Antibody variants against Arabidopsis DJ-1 homolog C

The target is protein DJ-1 homolog C (DJ1C) from Arabidopsis thaliana, possibly a single domain of it. The site is a patch of helices and loops where charged side chains lie among hydrophobic ones and exposed backbone. All structures and binding effects here are model predictions, and experiments might show otherwise.

Target sequence: KKVLVPIGYGTEEIEAVVLVDVLRRAGADVTVASVEQKLEVEGSSGTRLLADVLISKCADQVYDLVALPGGMPGAVRLRDCEILEKIMKRQAEDKRLYGAISMAPAITLLPWGLLTRKRTTGHPAFFGKLPTFWAVKTNIQISGELTTSRGPGTSFQFALSLAEQLF

Starting antibody Fv: VH: EVQLVQSGAEVKKPGASVKVSCKASGYTFTSYYINWVRQAPGQGLEWIGGINPSMGITWYRRKFQGRVTMTADTSTSTVYMELSSLRSEDTAVYYCARQPVYDSGWDYWGQGTLVTVSS VL: DVQVTQSPSSLSASVGDRVTITCRSSWSLLKKSGKTYLSWYLHKPGKAPQLLIYEVSNRFSGVPDRFSGSGSGTDFTLTISSLQPEDFATYYCQQYYETPYTFGQGTKVEIK

Predicted starting complex, target first:
Amino acid sequence: KKVLVPIGYGTEEIEAVVLVDVLRRAGADVTVASVEQKLEVEGSSGTRLLADVLISKCADQVYDLVALPGGMPGAVRLRDCEILEKIMKRQAEDKRLYGAISMAPAITLLPWGLLTRKRTTGHPAFFGKLPTFWAVKTNIQISGELTTSRGPGTSFQFALSLAEQLF
Amino acid sequence: EVQLVQSGAEVKKPGASVKVSCKASGYTFTSYYINWVRQAPGQGLEWIGGINPSMGITWYRRKFQGRVTMTADTSTSTVYMELSSLRSEDTAVYYCARQPVYDSGWDYWGQGTLVTVSS
Amino acid sequence: DVQVTQSPSSLSASVGDRVTITCRSSWSLLKKSGKTYLSWYLHKPGKAPQLLIYEVSNRFSGVPDRFSGSGSGTDFTLTISSLQPEDFATYYCQQYYETPYTFGQGTKVEIK
Repeated sequence: KKVLVPIGYGTEEIEAVVLVDVLRRAGADVTVASVEQKLEVEGSSGTRLLADVLISKCADQVYDLVALPGGMPGAVRLRDCEILEKIMKRQAEDKRLYGAISMAPAITLLPWGLLTRKRTTGHPAFFGKLPTFWAVKTNIQISGELTTSRGPGTSFQFALSLAEQLF
Repeated sequence: EVQLVQSGAEVKKPGASVKVSCKASGYTFTSYYINWVRQAPGQGLEWIGGINPSMGITWYRRKFQGRVTMTADTSTSTVYMELSSLRSEDTAVYYCARQPVYDSGWDYWGQGTLVTVSS
Repeated sequence: DVQVTQSPSSLSASVGDRVTITCRSSWSLLKKSGKTYLSWYLHKPGKAPQLLIYEVSNRFSGVPDRFSGSGSGTDFTLTISSLQPEDFATYYCQQYYETPYTFGQGTKVEIK
């Protein structure tokens, strides 16, 4: 099973590292991709993370799962990456698994139109930006191919839910 | 001095496999991607795929997915490209080229390896 | 996939002539960072390709000043200001915006 975890300047470290660690321990082939111009990026709390590749290498690959960490400005950096947007739209169109935690549902997925008719949750501070009818306050929310979660405190639950769906 | 030295020419029959090597020297091997490109007679350049040697992460052009395998040996600073189920249209000169990990031009290329596939 | 198309396919010119080769991309190669992901290579029979220009207009180390690149977004130009005998070769543009990485069809420059 192939998994993509994109990261950028200001990515939430707990959410990113937990995703990668849990999914790799579950046996997934996880690629960490930087949306920046270099492999080393600084997370939201100052931790330096080293990606495996730049996102340009991921453009024509097929992933069984794409999982988005949150963080500010991390979620904005992901939103503004045109290659990642194309990857995610293709993921959703092909009905393959994708996930977003914390700020990523509202900041990253919503502008891409990927929350349409999907029950979603997200970071409490950004919950009000989610479509009112579809927004829910659960720790983990699965809606078809989309899984969402609330923040660093639910990172293990989020990663384990994705691992269960992959295997 | 940066050098990429490739293995010698190969002659293969249809259905066989070929493994081409690319030995790097003069730079930090794990700081650059290696791309593979081929040129069939009378044709232009065609990208096959690439590898990040530090973790062995690969990405292949879709038409080669399932037939190509790229590996790296960091102890010898060597990248390998293996192409299986060879056909006559795989006859080409195969090049390795390094690319900085920050996505820039491919600055140094190997000398090329002619692979001839004939019945 | 991002395609790049070169024009002309071939040309003949004399030593000292100004030569212009164009490359057009099917998608903009400009990322929001402000960088544009197009390069030019020179390729002689029996030799490895050689990087001339990266990021539209940056000459690679050791490339003579007579080579220059320009353009934006989708339209790019390689110019050789005064053609020299060693410049007859096939020239390729290449996008490295995203995979699959693609090259133009090539422009063969022949000296009269």

Binder residues carry H: for the heavy chain or L: for the light chain, and target residues have no prefix. Numbering is sequential along each chain. Initially, CDR-H2 lies against D52 and V53, CDR-L3 spans S56 to D60 and E82 to K86, and side chains from both chains surround target K57. Each step alters the working design, meaning the best variant so far.

Step 1 is L:W27M, at a CDR-L1 tryptophan with no lasting target contact. Predicted binding is essentially unchanged relative to the working design, and the mutation is set aside. The methionine only grazes K86, which suggests that the position is too peripheral for either side chain to matter much.

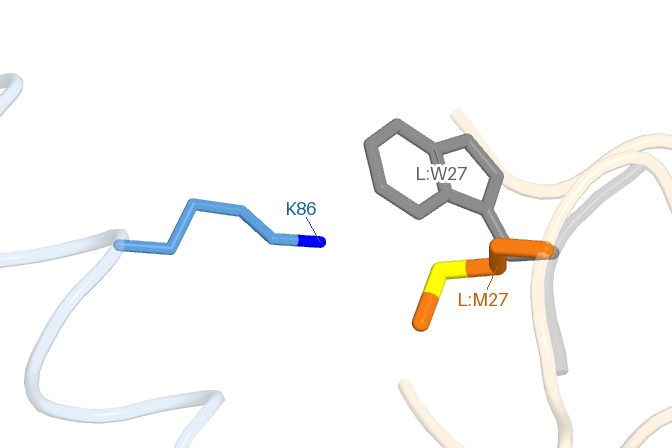
L:W27M beside target K86, with the old side chain gray, the new one orange and the target residue blue. Dashes in these pictures mark polar contacts in a single prediction; some don't hold up in repeat predictions, and the text doesn't count them.

Step 2, L:P100R, replaces a CDR-L3 proline that rests against D60. Relative to the working design, it makes the predicted interaction far weaker, so the proline stays. No reliable bound arrangement emerges. Although arginine could in principle pair with D60, the loop may depend on the compact, rigid proline for its shape.

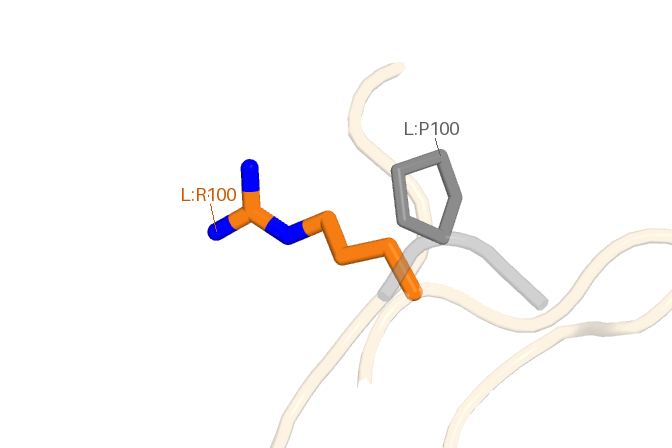
L:P100R, with the old binder laid onto the new pose and no target residue near enough to draw.

Step 3 is H:I57K, at a CDR-H2 isoleucine lying against D52. Carrying it, the binder forms a stronger predicted interaction than the working design does, and the mutation is kept. The lysine retains the D52 contact, forms a salt bridge with D29 and hydrogen-bonds to the V30 backbone. These gains, along with a new salt bridge from H:R62 to D60, probably outweigh the nearby positive charge of R24.

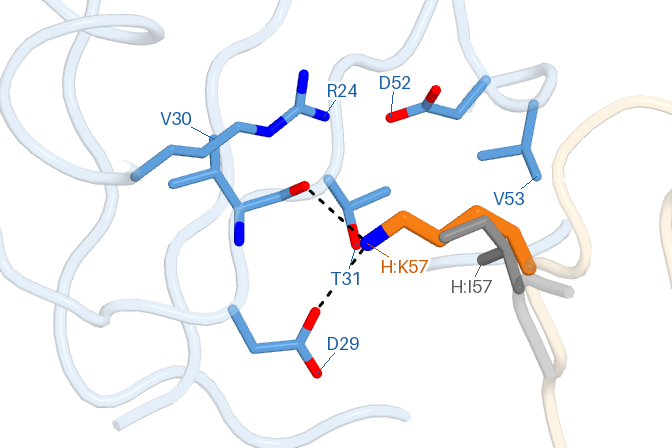
H:I57K with target R24, D29, V30 and D52.

Step 4, L:E98T, changes a CDR-L3 glutamate that touches A59 and I83 and forms a salt bridge with K86. Computed binding is weakened, and the glutamate stays. Threonine keeps only the I83 contact, so the likely cost is the loss of reach and negative charge toward K86.

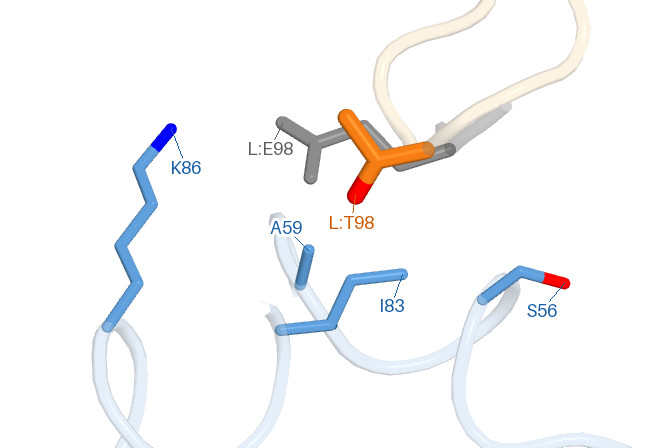
L:E98T with target S56, A59, I83 and K86.

Step 5 is H:Q99M, at a CDR-H3 glutamine that only brushes target K57 in the working design. The mutation makes the modelled interaction weaker and is dropped. Methionine lies against the lysine but cannot offset its charge, which may explain the result. H:Y33 and H:D103 also lose their contacts with target L54.

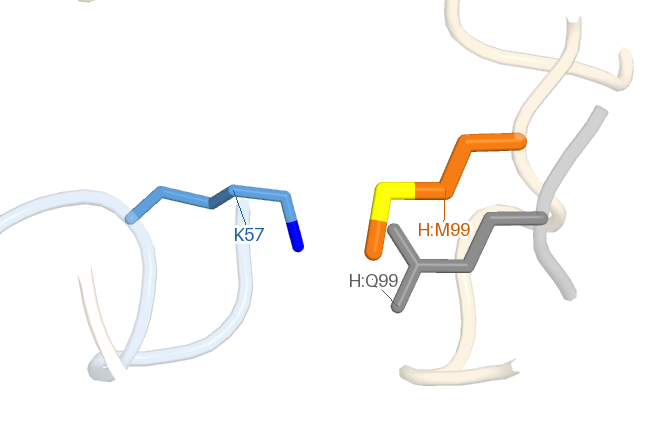
H:Q99M beside target K57.

Step 6, H:Q99E, replaces the same glutamine at the edge of target K57. With it, the binder is predicted to interact more strongly than the working design, and the mutation is carried forward. Glutamate forms a salt bridge with the lysine while other contacts hold steady. Since glutamine and glutamate are nearly the same size, charge is the likely cause.

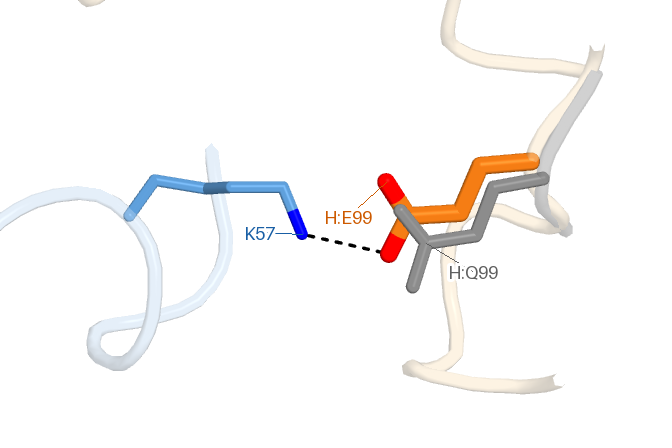
H:Q99E beside target K57.

Step 7 is H:N35D, at a CDR-H1 asparagine without a steady target contact. Predicted binding is weakened relative to the working design, so the mutation is left out. Aspartate makes no steady contact either, and nothing at this position directly explains the loss. Contacts shift elsewhere, including the loss of hydrogen bonds to the backbone of target L54 and D60.

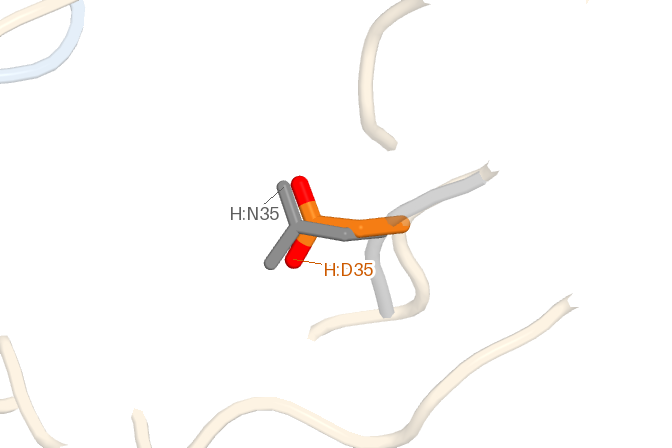
H:N35D, with no target residue near enough to draw.

Step 8, L:K32H, changes a CDR-L1 lysine that leans on E82. It makes the computed interaction neither clearly stronger nor weaker, and the lysine stays. Histidine settles against D80 instead, apparently trading one modest contact for another.

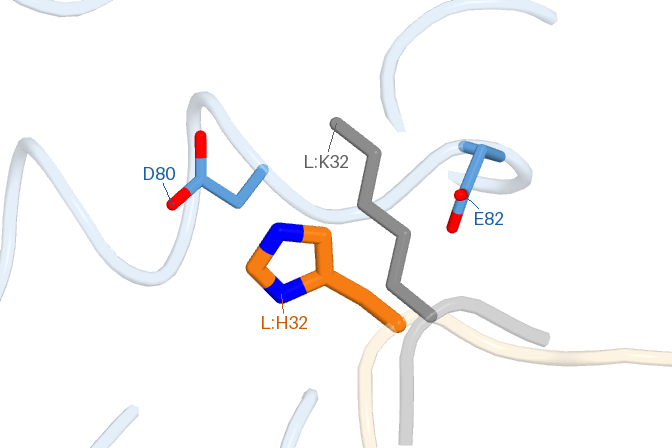
L:K32H with target D80 and E82.

Step 9, H:N35Q, returns to the asparagine that has no steady hold on the target. Carrying it, the binder forms a stronger predicted interaction than the working design does, and the mutation is adopted. Glutamine just reaches target K57, and L:K32 gains a salt bridge with D80. A longer neutral side chain may fit better than asparagine or aspartate, though so faint a contact is only a partial explanation.

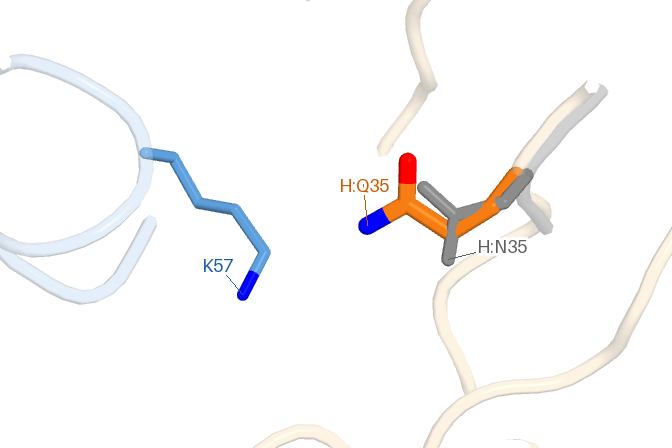
H:N35Q beside target K57.

Step 10 is L:T99K. This CDR-L3 threonine lies against target K57 and hydrogen-bonds to the backbone of S56, K57, A59 and D60. Predicted binding is greatly weakened, and the threonine stays. The variant cannot be placed on the target with confidence. A long, positive side chain probably fits poorly so close to the target backbone and to another lysine.

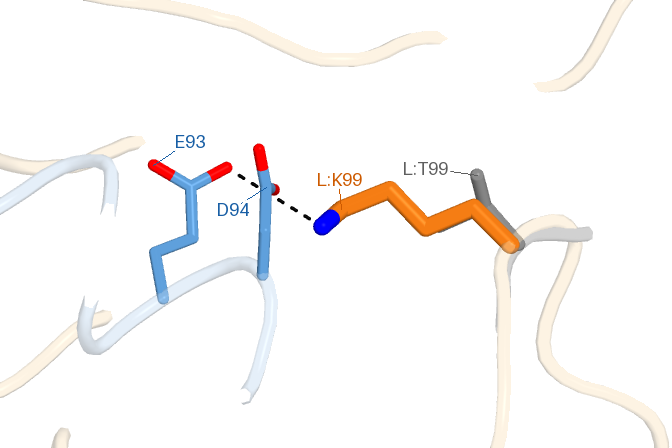
L:T99K with target E93 and D94, the old binder laid onto the new pose.

Step 11, H:M55N, replaces a CDR-H2 methionine resting on D52. It makes the modelled interaction slightly stronger and joins the working design. Asparagine keeps the contact and adds a hydrogen bond to the D52 backbone, a plausible source of the small gain.

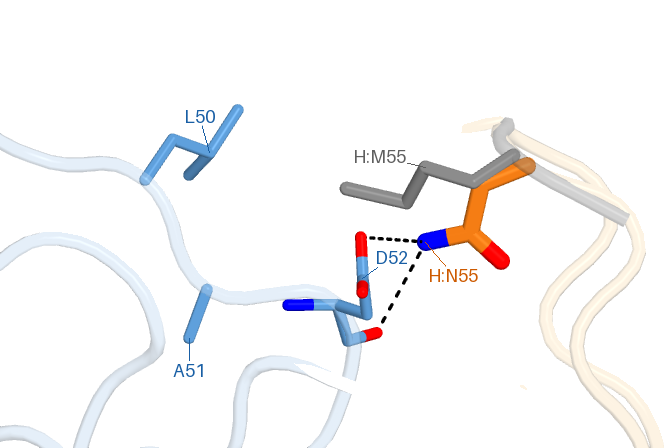
H:M55N with target L50, A51 and D52.

Step 12 combines H:K57L, H:W59F and L:K31R. Beforehand, H:K57 engages D29, V30 and D52, H:W59 covers target V53 and K57, and L:K31 skims S56, E82 and I83. With all three mutations, the predicted interaction roughly matches that of the working design, and none is kept. Leucine gives up the polar bonds, removes the like charge near R24 and lies against T31, D52 and V53, while the other two positions keep their partners. Packing may compensate for the lost bonds, but the individual effects cannot be separated.

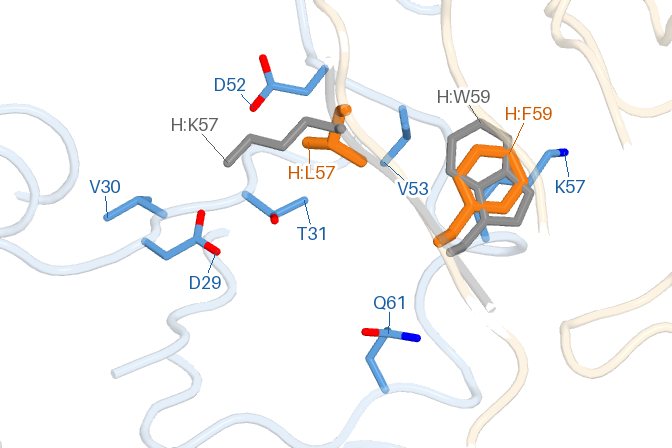
H:K57L and H:W59F with target D29, V30, T31, D52, V53 and K57.

Step 13 pairs H:N52Y with L:T99I. The CDR-H2 asparagine hydrogen-bonds to the D52 backbone, and the threonine to the backbone of S56, A59 and D60. Computed binding is about unchanged, so neither is carried forward. Tyrosine meets target L39, while isoleucine keeps the backbone-to-backbone bond with S56 and sits against target K57, A59 and Q61. Isoleucine is branched like threonine and may fit where lysine does not, although the tyrosine could be masking a cost.

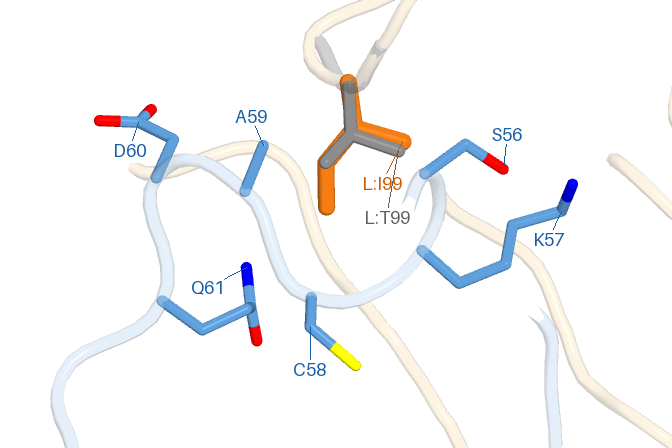
L:T99I with the target stretch from S56 to Q61.

Step 14, H:E99W, replaces the glutamate paired with target K57. Relative to the working design, it makes the predicted interaction far weaker, and the glutamate stays. There is no dependable pose to inspect. Tryptophan cannot form the salt bridge, and its bulk probably crowds the residues around the lysine.

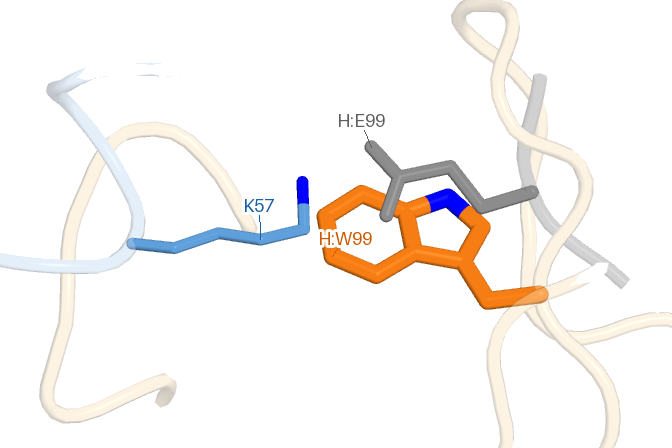
H:E99W beside target K57.

The best design overall is the one from step 11, carrying H:N35Q, H:M55N, H:I57K and H:Q99E with an unchanged light chain. It is predicted to bind far better than the start, and its interface is modelled with confidence.

Final sequence: VH: EVQLVQSGAEVKKPGASVKVSCKASGYTFTSYYIQWVRQAPGQGLEWIGGINPSNGKTWYRRKFQGRVTMTADTSTSTVYMELSSLRSEDTAVYYCAREPVYDSGWDYWGQGTLVTVSS VL: DVQVTQSPSSLSASVGDRVTITCRSSWSLLKKSGKTYLSWYLHKPGKAPQLLIYEVSNRFSGVPDRFSGSGSGTDFTLTISSLQPEDFATYYCQQYYETPYTFGQGTKVEIK

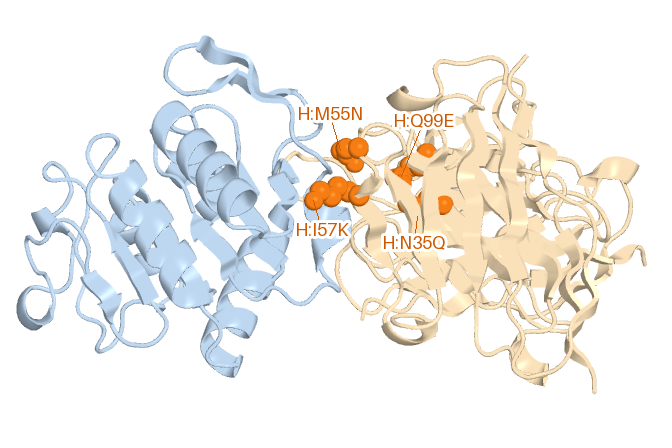
The whole final complex, with the target pale blue, the binder pale orange and the side chains that differ from the start as orange spheres.

The predictions favor a binder that surrounds target K57 with acidic side chains, H:E99 and H:D103, and aromatic ones, H:Y33, H:W59 and L:Y101, with the neutral H:Q35 nearby. In CDR-H2 they favor H:K57 reaching D29 and V30 and, more mildly, H:N55 bonding to the D52 backbone. In CDR-L3 they favor the acidic L:E98 facing K86, a compact residue such as L:T99 against the target backbone, and the rigid L:P100. CDR-L1 appears more tolerant at the positions tried. The changes to avoid are methionine or tryptophan at H:99, aspartate at H:35, loss of the glutamate at L:98, and long, positive side chains at L:99 or L:100.